# Tuning a nanobody against a Hyphomicrobiaceae Tat pathway signal sequence domain protein

The target sequence: MLLLGLGTAVAEEGNIAIELNKLEAHDKDCRAYFVIDNKNDNSYETLKLDIVLFRPDGVIGQRFAVELAPLKAKKRTVKLFDVAGTACDEVGSFLINEVLECKADSGEVSDCLQDISVSSRTDNQLTK

The starting nanobody: EVQLVESGGGLVQAGGSLRLSCVASGIKYPFVSAAWYRQPPGNERDWVATISLFETRYADSVKGRFTVSRDNAKNTLYLQMNSLEPEDTATYYCWDQATNIWGQGTLVTVSS

The predicted pose of the binder on its target:
């Protein structure tokens, strides 16, 4: 019928694409590499996220804030983020739980979570 | 200017106590998630304690002796260190996880 994949394909492709690219042991911590592709014409002065870390068994382990800005308009940026006191095999997945602050060069932006899309190149999920 | 400045280090006898402070400036939401690390002389930097949105976590070597806390009104992170041992001798660093900014460190020397 007329609903061939369109009716449920309302995948709201975010213009801020956040990819969990790599997890790497760093001393006794786990270093996460995030690649952020800002496809918007806006630059961002602040993009602060509330992140929940799940252990491999799915239990909530930690919750912290991550600042991703500055993000230039139409540009990819790499952000390193160390999970303190946590080896990489203790990391299950990451959830972007909330956007704590989102400020573009034009002012505050209230719906940045909907503009974020997530992906992972690792065995560890990044979700929102 | 965005910076973290530690203070409160010094020389103390074994069994003593110190309170370290870390003052943030230029950060809108400092220490929502933050940590203390230490670097013993000639060794790598080790994690000590984390304060996050929902919990505090401690390295086994300091559990029960050290307490991390924060005062949002003063933009200050604290590390209360009790029952100090010579093995606690290190430069102590604060870290704001959200901005990935480190302090300059404060030296703690514990003599036997």
């Amino acid at each position: 019928m007329l609903l061939l994949g369109l009716g449920t394909a309302v995948a709201e492709e975010g213009n801020i694409a956040i990819e969990l690219n790599k997890l790497e042991a760093h001393d006794k911590d786990c270093r996460a590499y995030f690649v952020i592709d800002n496809k918007n014409d806006n630059s961002y002065e602040t993009l602060k996220l509330d992140i929940v870390l799940f252990r491999p068994d799915g239990v909530i382990g930690q919750r912290f804030a991550v600042e991703l800005a500055p993000l230039k308009a139409k540009k990819r940026t790499v952000k390193l983020f160390d999970v303190a006191g946590t080896a990489c095999d203790e990391v299950g997945s990451f959830l972007i739980n909330e956007v704590l602050e989102c400020k573009a060069d034009s002012g505050e932006v209230s719906d940045c979570l909907q503009d974020i899309s997530v992906s992972s190149r690792t065995d560890n999920q990044l979700t929102k | 200017e965005v910076q973290l400045v530690e203070s409160g280090g010094g020389l103390v006898q074994a069994g003593g106590s110190l309170r370290l402070s870390c003052v943030a400036s230029g950060i809108k939401y400092p220490f929502v998630s933050a940590a203390w690390y230490r670097q013993p002389p000639g060794n790598e930097r080790d994690w000590v304690a984390t304060i996050s949105l929902f919990e505090t976590r401690y390295a086994d070597s300091v559990k029960g002796r050290f307490t991390v806390s924060r005062d949002n009104a003063k933009n200050t992170l604290y590390l209360q260190m009790n029952s100090l041992e010579p093995e606690d001798t290190a430069t102590y660093y604060c870290w704001d996880q959200a901005t990935n900014i480190w302090g300059q460190g404060t030296l703690v020397t514990v003599s036997s």

The target is a Tat pathway signal sequence domain protein from Hyphomicrobiaceae, or possibly one domain of it. Its site consists mostly of strands, including Gly61 to Glu67, Leu80 to Val83, Lys48, Asp50 and Leu100, with loops contributing Asp27, Lys28 and Ala84 to Thr86. The nanobody meets it with all three CDR loops and part of its framework. Residues are numbered sequentially along each chain, not by an antibody scheme.

All structures and effects on binding here are computed rather than measured. Each step makes one substitution in the parent, the best nanobody so far.

1. What does changing serine 52 to glutamate do in CDR2? It is predicted to weaken binding severely. Ser52 hydrogen-bonds to the backbone of the target's Arg63, whereas the glutamate cannot be placed reliably. A longer, charged side chain may not fit so near the strand. The parent stays.

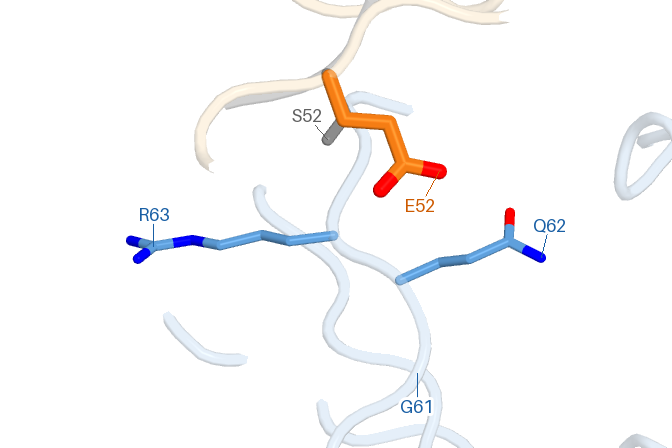
Serine 52 (gray) to glutamate (orange), with the target's Gly61, Gln62 and Arg63 in blue. These views use one predicted model apiece and draw its polar contacts as dashes; the text goes by what most predictions agree on, which may be fewer bonds.

2. How does valine 32 to glutamate fare in CDR1? It is expected to enhance affinity greatly. Val32 rests against the target's Ala65, while Glu32 lies along the target's Lys48 and forms a salt bridge with it. That pairing probably outweighs a new approach of like charges, binder Lys28 and target Lys103. Glu32 is carried forward.

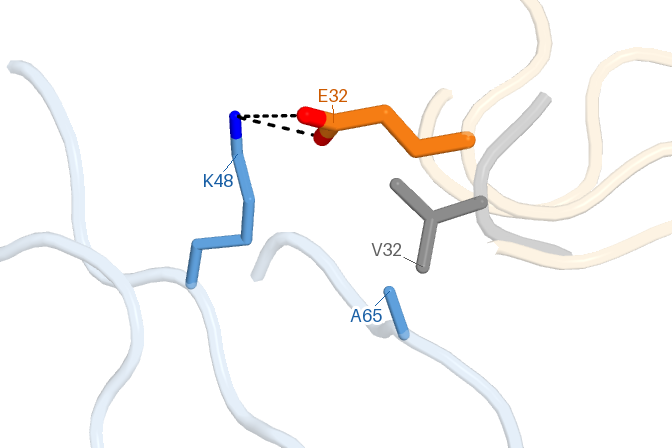
Valine 32 to glutamate, with the target's Lys48 and Ala65.

3. What about glutamate 32 to leucine? This is predicted to impair binding. The salt bridge disappears, and leucine only grazes the target's Lys48 and Ala65. With both valine and leucine behind glutamate, charge appears to matter more here than hydrophobic surface. Glu32 remains.

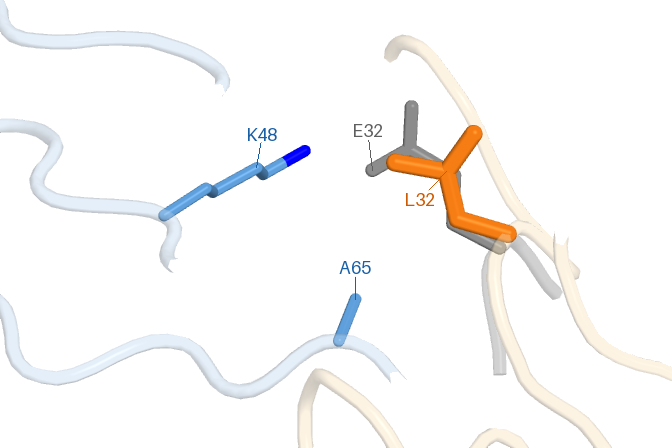
Glutamate 32 to leucine, beside the target's Lys48 and Ala65.

4. What follows from serine 52 to tyrosine? Binding is predicted to diminish sharply. The ring reaches the target's Phe64, but both position 52 and the binder's Glu55 lose their hydrogen bonds to the target's Arg63 backbone. Together with the glutamate result, this suggests the position needs a small residue. Serine stays.

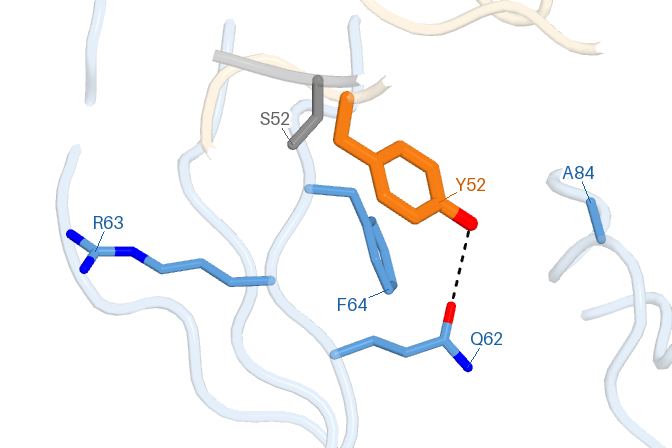
Serine 52 to tyrosine, with the target's Gln62, Arg63, Phe64 and Ala84.

5. In CDR3, what is the effect of alanine 98 to threonine? It is predicted to improve binding. Alanine hardly reaches the target, while threonine nestles against its Lys48, Ala65, Val66 and Glu67. Thr98 also hydrogen-bonds to the Ala65 backbone and pairs main chain to main chain with Glu67. These gains seem to outweigh the loss of the binder's Ser52 hydrogen bond, and Thr98 joins the parent.

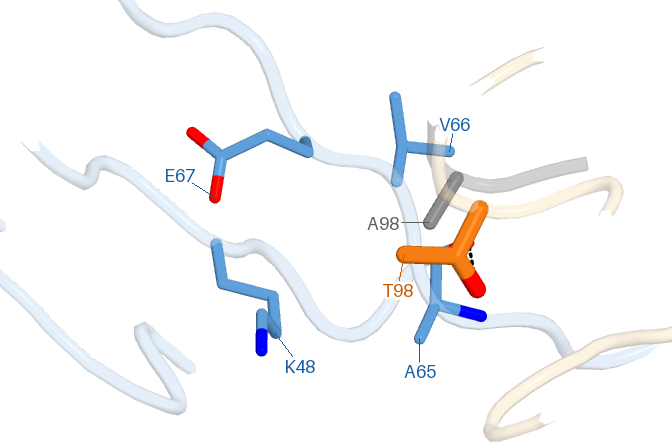
Alanine 98 to threonine, with the target's Lys48 and Ala65 to Glu67.

6. Does arginine 57 to glutamine matter in CDR2? It is expected to hurt. Arg57 lies against the target's Gln62 and hydrogen-bonds to it, while the shorter glutamine bonds to the target's Gly61 backbone instead. The binder's Ser52 regains its hydrogen bond, apparently too little compensation. Arg57 is retained.

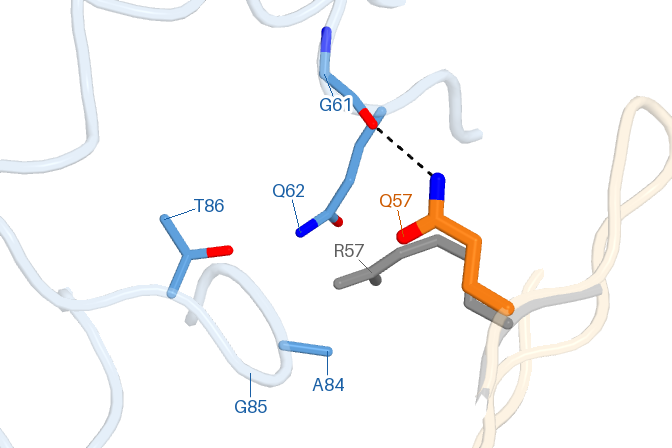
Arginine 57 to glutamine, with the target's Gly61, Gln62 and Ala84 to Thr86.

7. What comes of phenylalanine 54 to tryptophan, also in CDR2? The substitution is predicted to strengthen binding. Tryptophan keeps the contacts with the target's Asp50, Arg63, Phe64 and Ala65 and extends to Leu100, plausibly burying more hydrophobic surface. Elsewhere, the binder's Ser52 hydrogen bond returns and its Asp46 stops packing against the target's Lys28. This becomes the parent.

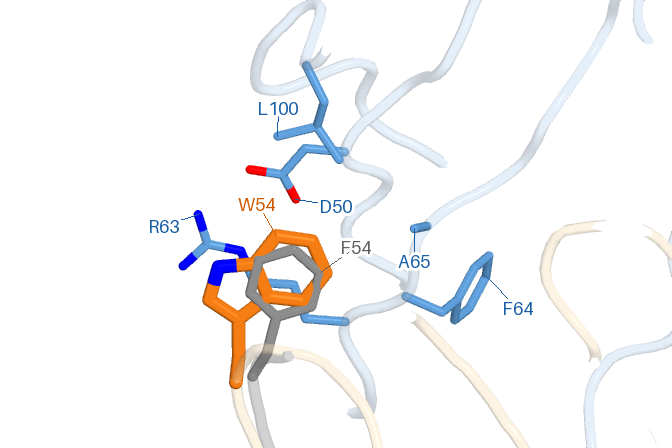
Phenylalanine 54 to tryptophan, with the target's Asp50, Arg63 to Ala65 and Leu100.

8. Next door, what does leucine 53 to lysine do? Predicted binding is about the same. Either side chain merely brushes the target's Leu100, which may explain the indifference to charge. Several contacts shift elsewhere with no clear net effect, and the parent keeps leucine.

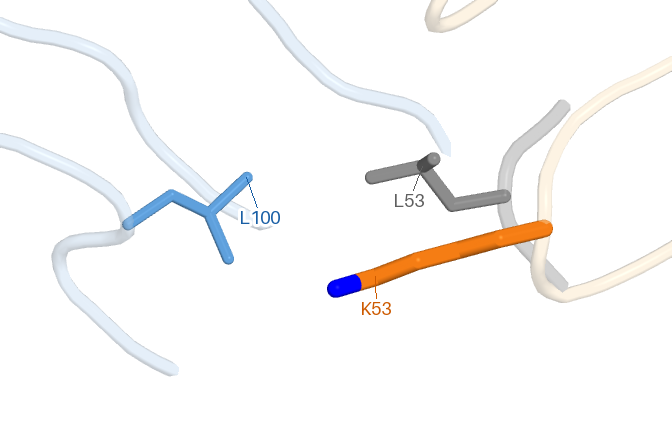
Leucine 53 to lysine, near the target's Leu100.

9. How does CDR2 take glutamate 55 to asparagine? The change is expected to reduce affinity. Glu55 touches the target's Gln62 and hydrogen-bonds to its Arg63 backbone, but the shorter asparagine makes no lasting contact. The binder's Trp54 also loses the target's Asp50, Phe64 and Ala65 as its neighbor Leu53 picks up the latter two, suggesting that the loop rearranges. Glu55 stays.

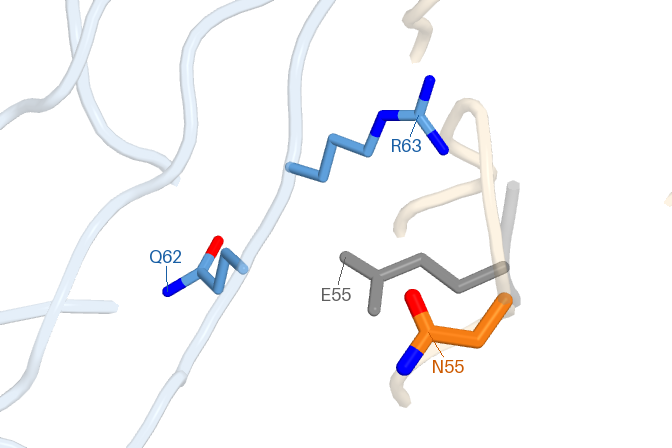
Glutamate 55 to asparagine, with the target's Gln62 and Arg63.

10. What happens with glutamine 97 to tyrosine in CDR3? It is predicted to weaken binding. Gln97 sits against the target's Phe81 and hydrogen-bonds to its Asp82 backbone. Tyrosine contacts the target's Phe64 and Ala84 instead, bonding to the Ala84 backbone. The binder's Ser33, Arg57 and Thr98 also lose contacts, so the ring may unsettle the wider interface. It is not kept.

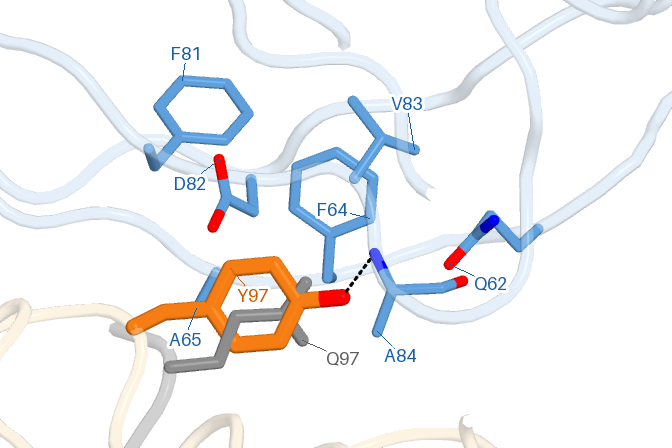
Glutamine 97 to tyrosine, with target residues including Phe64, Phe81, Asp82 and Ala84.

11. And threonine 98 to phenylalanine? This is predicted to diminish binding. The ring touches the same target residues as threonine, but the hydrogen bonds to the Ala65 and Glu67 backbones vanish, and the binder's Glu32 no longer packs against the target's Lys48. Bulk seems a poor replacement for those bonds, and Thr98 remains.

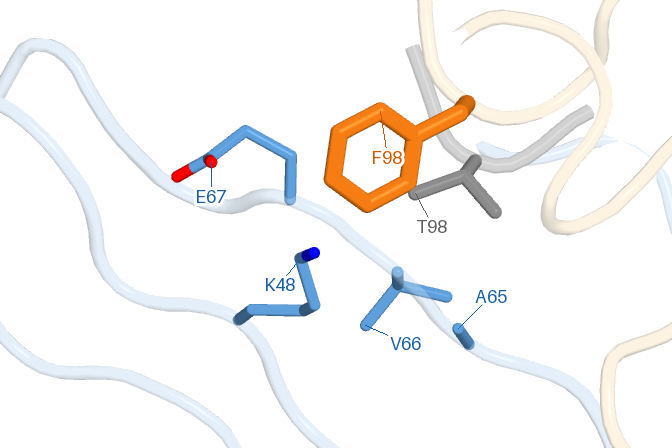
Threonine 98 to phenylalanine, with the target's Lys48 and Ala65 to Glu67.

12. In CDR1, does tyrosine 29 to tryptophan make a difference? It is expected to leave affinity essentially unchanged. Both rings only skim the target's Lys48 and Glu101, so the larger one apparently finds little more to hold. The parent keeps tyrosine.

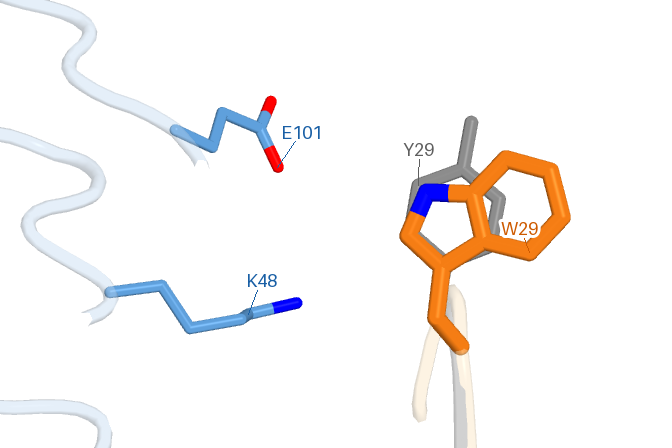
Tyrosine 29 to tryptophan, near the target's Lys48 and Glu101.

13. What does threonine 99 to asparagine bring to CDR3? It is predicted to preserve binding. Each of these polar residues makes only glancing contact with the target's Glu67, and the other contacts are unaltered. Thr99 stays.

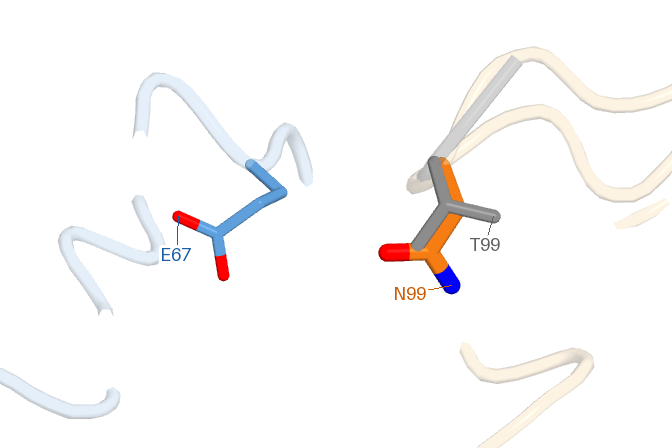
Threonine 99 to asparagine, near the target's Glu67.

14. How does threonine 98 to serine compare? It is expected to hurt. Serine keeps the hydrogen bonds to the target's Ala65 and Glu67 backbones but loses the close fit against Lys48 and Ala65 to Glu67. The side chains differ only by a methyl group, which therefore probably supplies useful packing. Threonine is retained.

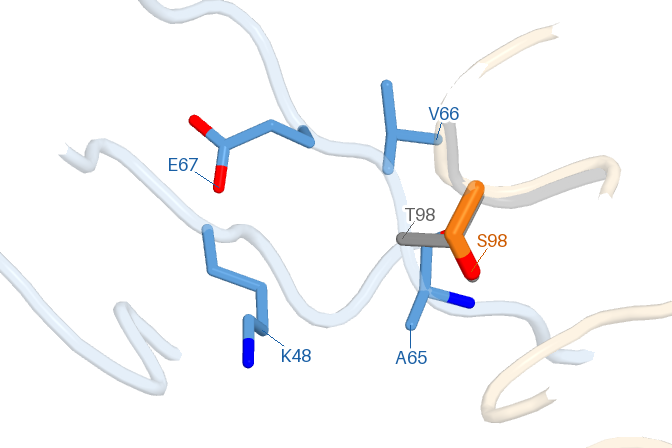
Threonine 98 to serine, with the target's Lys48 and Ala65 to Glu67.

15. What is the result of glutamine 97 to arginine? It is predicted to impair binding. Arginine maintains the contact with the target's Phe81 and the bond to its Asp82 backbone, and even reaches its Phe64. The contacts do not explain this outcome. Gln97 stays.

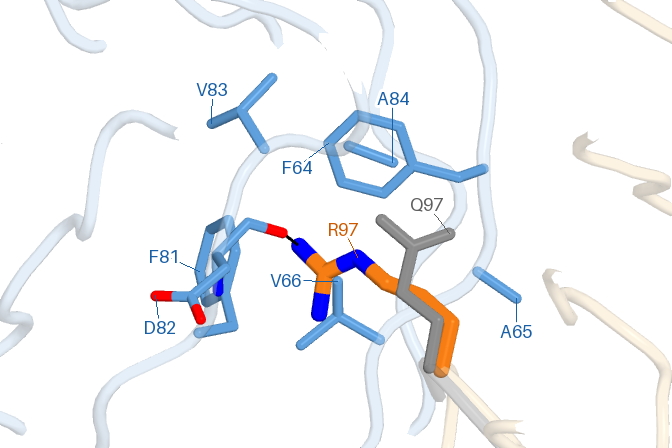
Glutamine 97 to arginine, with target residues including Phe64, Phe81 and Asp82.

16. Where does threonine 98 to aspartate lead? It is expected to reduce affinity. Aspartate touches the target's Glu67 and makes backbone-mediated hydrogen bonds with Glu67 and Lys79, but gives up Lys48, Ala65 and Val66. A negative charge beside Glu67 may add to the cost. The parent is unchanged.

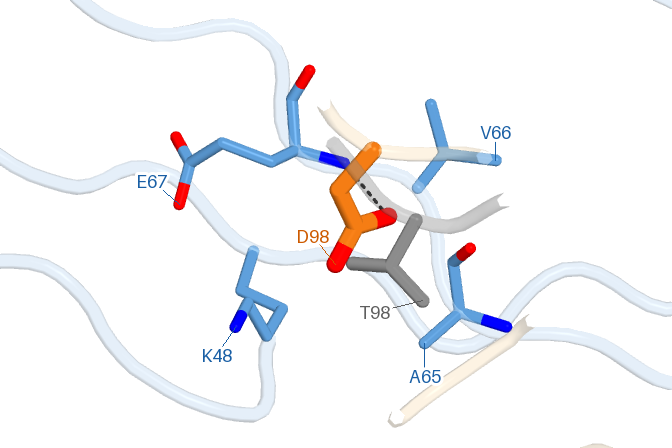
Threonine 98 to aspartate, with the target's Lys48 and Ala65 to Glu67.

17. What about tyrosine 29 to histidine? Predicted binding holds roughly steady. Tyrosine lightly touches the target's Lys48 and Glu101, and histidine brushes only Lys48. As with tryptophan, the position seems too peripheral for the choice of ring to matter. Tyr29 remains.

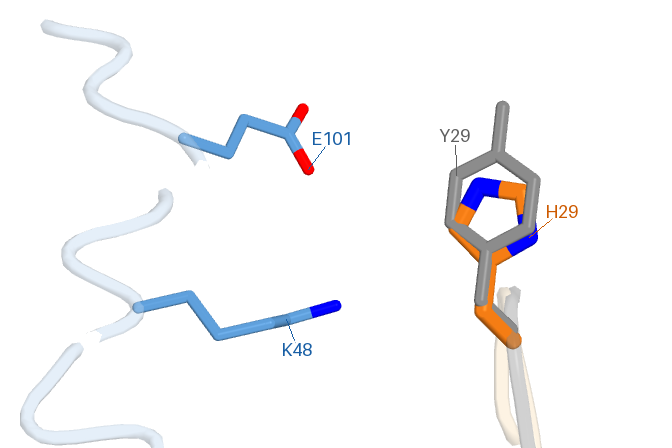
Tyrosine 29 to histidine, near the target's Lys48 and Glu101.

The best design overall is: EVQLVESGGGLVQAGGSLRLSCVASGIKYPFESAAWYRQPPGNERDWVATISLWETRYADSVKGRFTVSRDNAKNTLYLQMNSLEPEDTATYYCWDQTTNIWGQGTLVTVSS

It combines valine 32 to glutamate, phenylalanine 54 to tryptophan and alanine 98 to threonine. It is predicted to bind far better than the starting nanobody, and its interface is modelled with confidence.

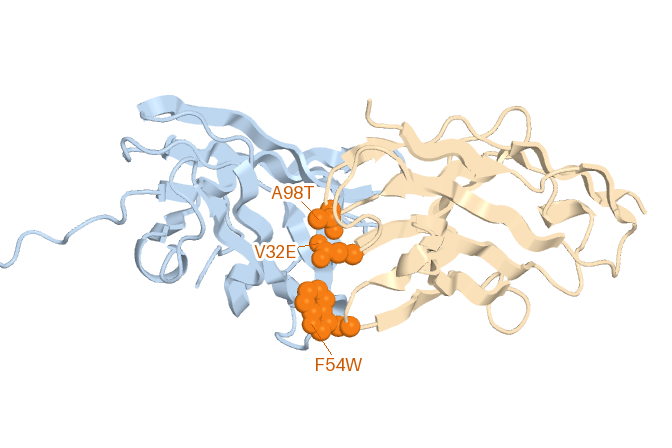
The final complex, with the target pale blue, the binder pale orange and the side chains that differ from the start as orange spheres.

So what does this target want? The predictions favor a binder that hydrogen-bonds to the backbone of the target's Arg63 to Glu67 strand while fitting closely against it. Binder position 98 shows this best, since threonine does both jobs and outperforms alanine, serine, phenylalanine and aspartate. The predictions also favor an acidic side chain at 32, facing the target's Lys48, and a large aromatic at 54, reaching its Leu100.

Among the binder's original residues, they favor small Ser52 and longer Glu55 at the target's Arg63 backbone, Arg57 beside its Gln62, and Gln97 at its Phe81 and Asp82. The binder's Ser33, Tyr37, Asp46, Trp47 and Trp95 also make contacts but are untested, while positions 29, 53 and 99 tolerate the substitutions tried without gain. The predictions argue most strongly against a bulky or acidic residue at 52, and also against removing the salt bridge at 32, shortening 55 or 57, or enlarging 97.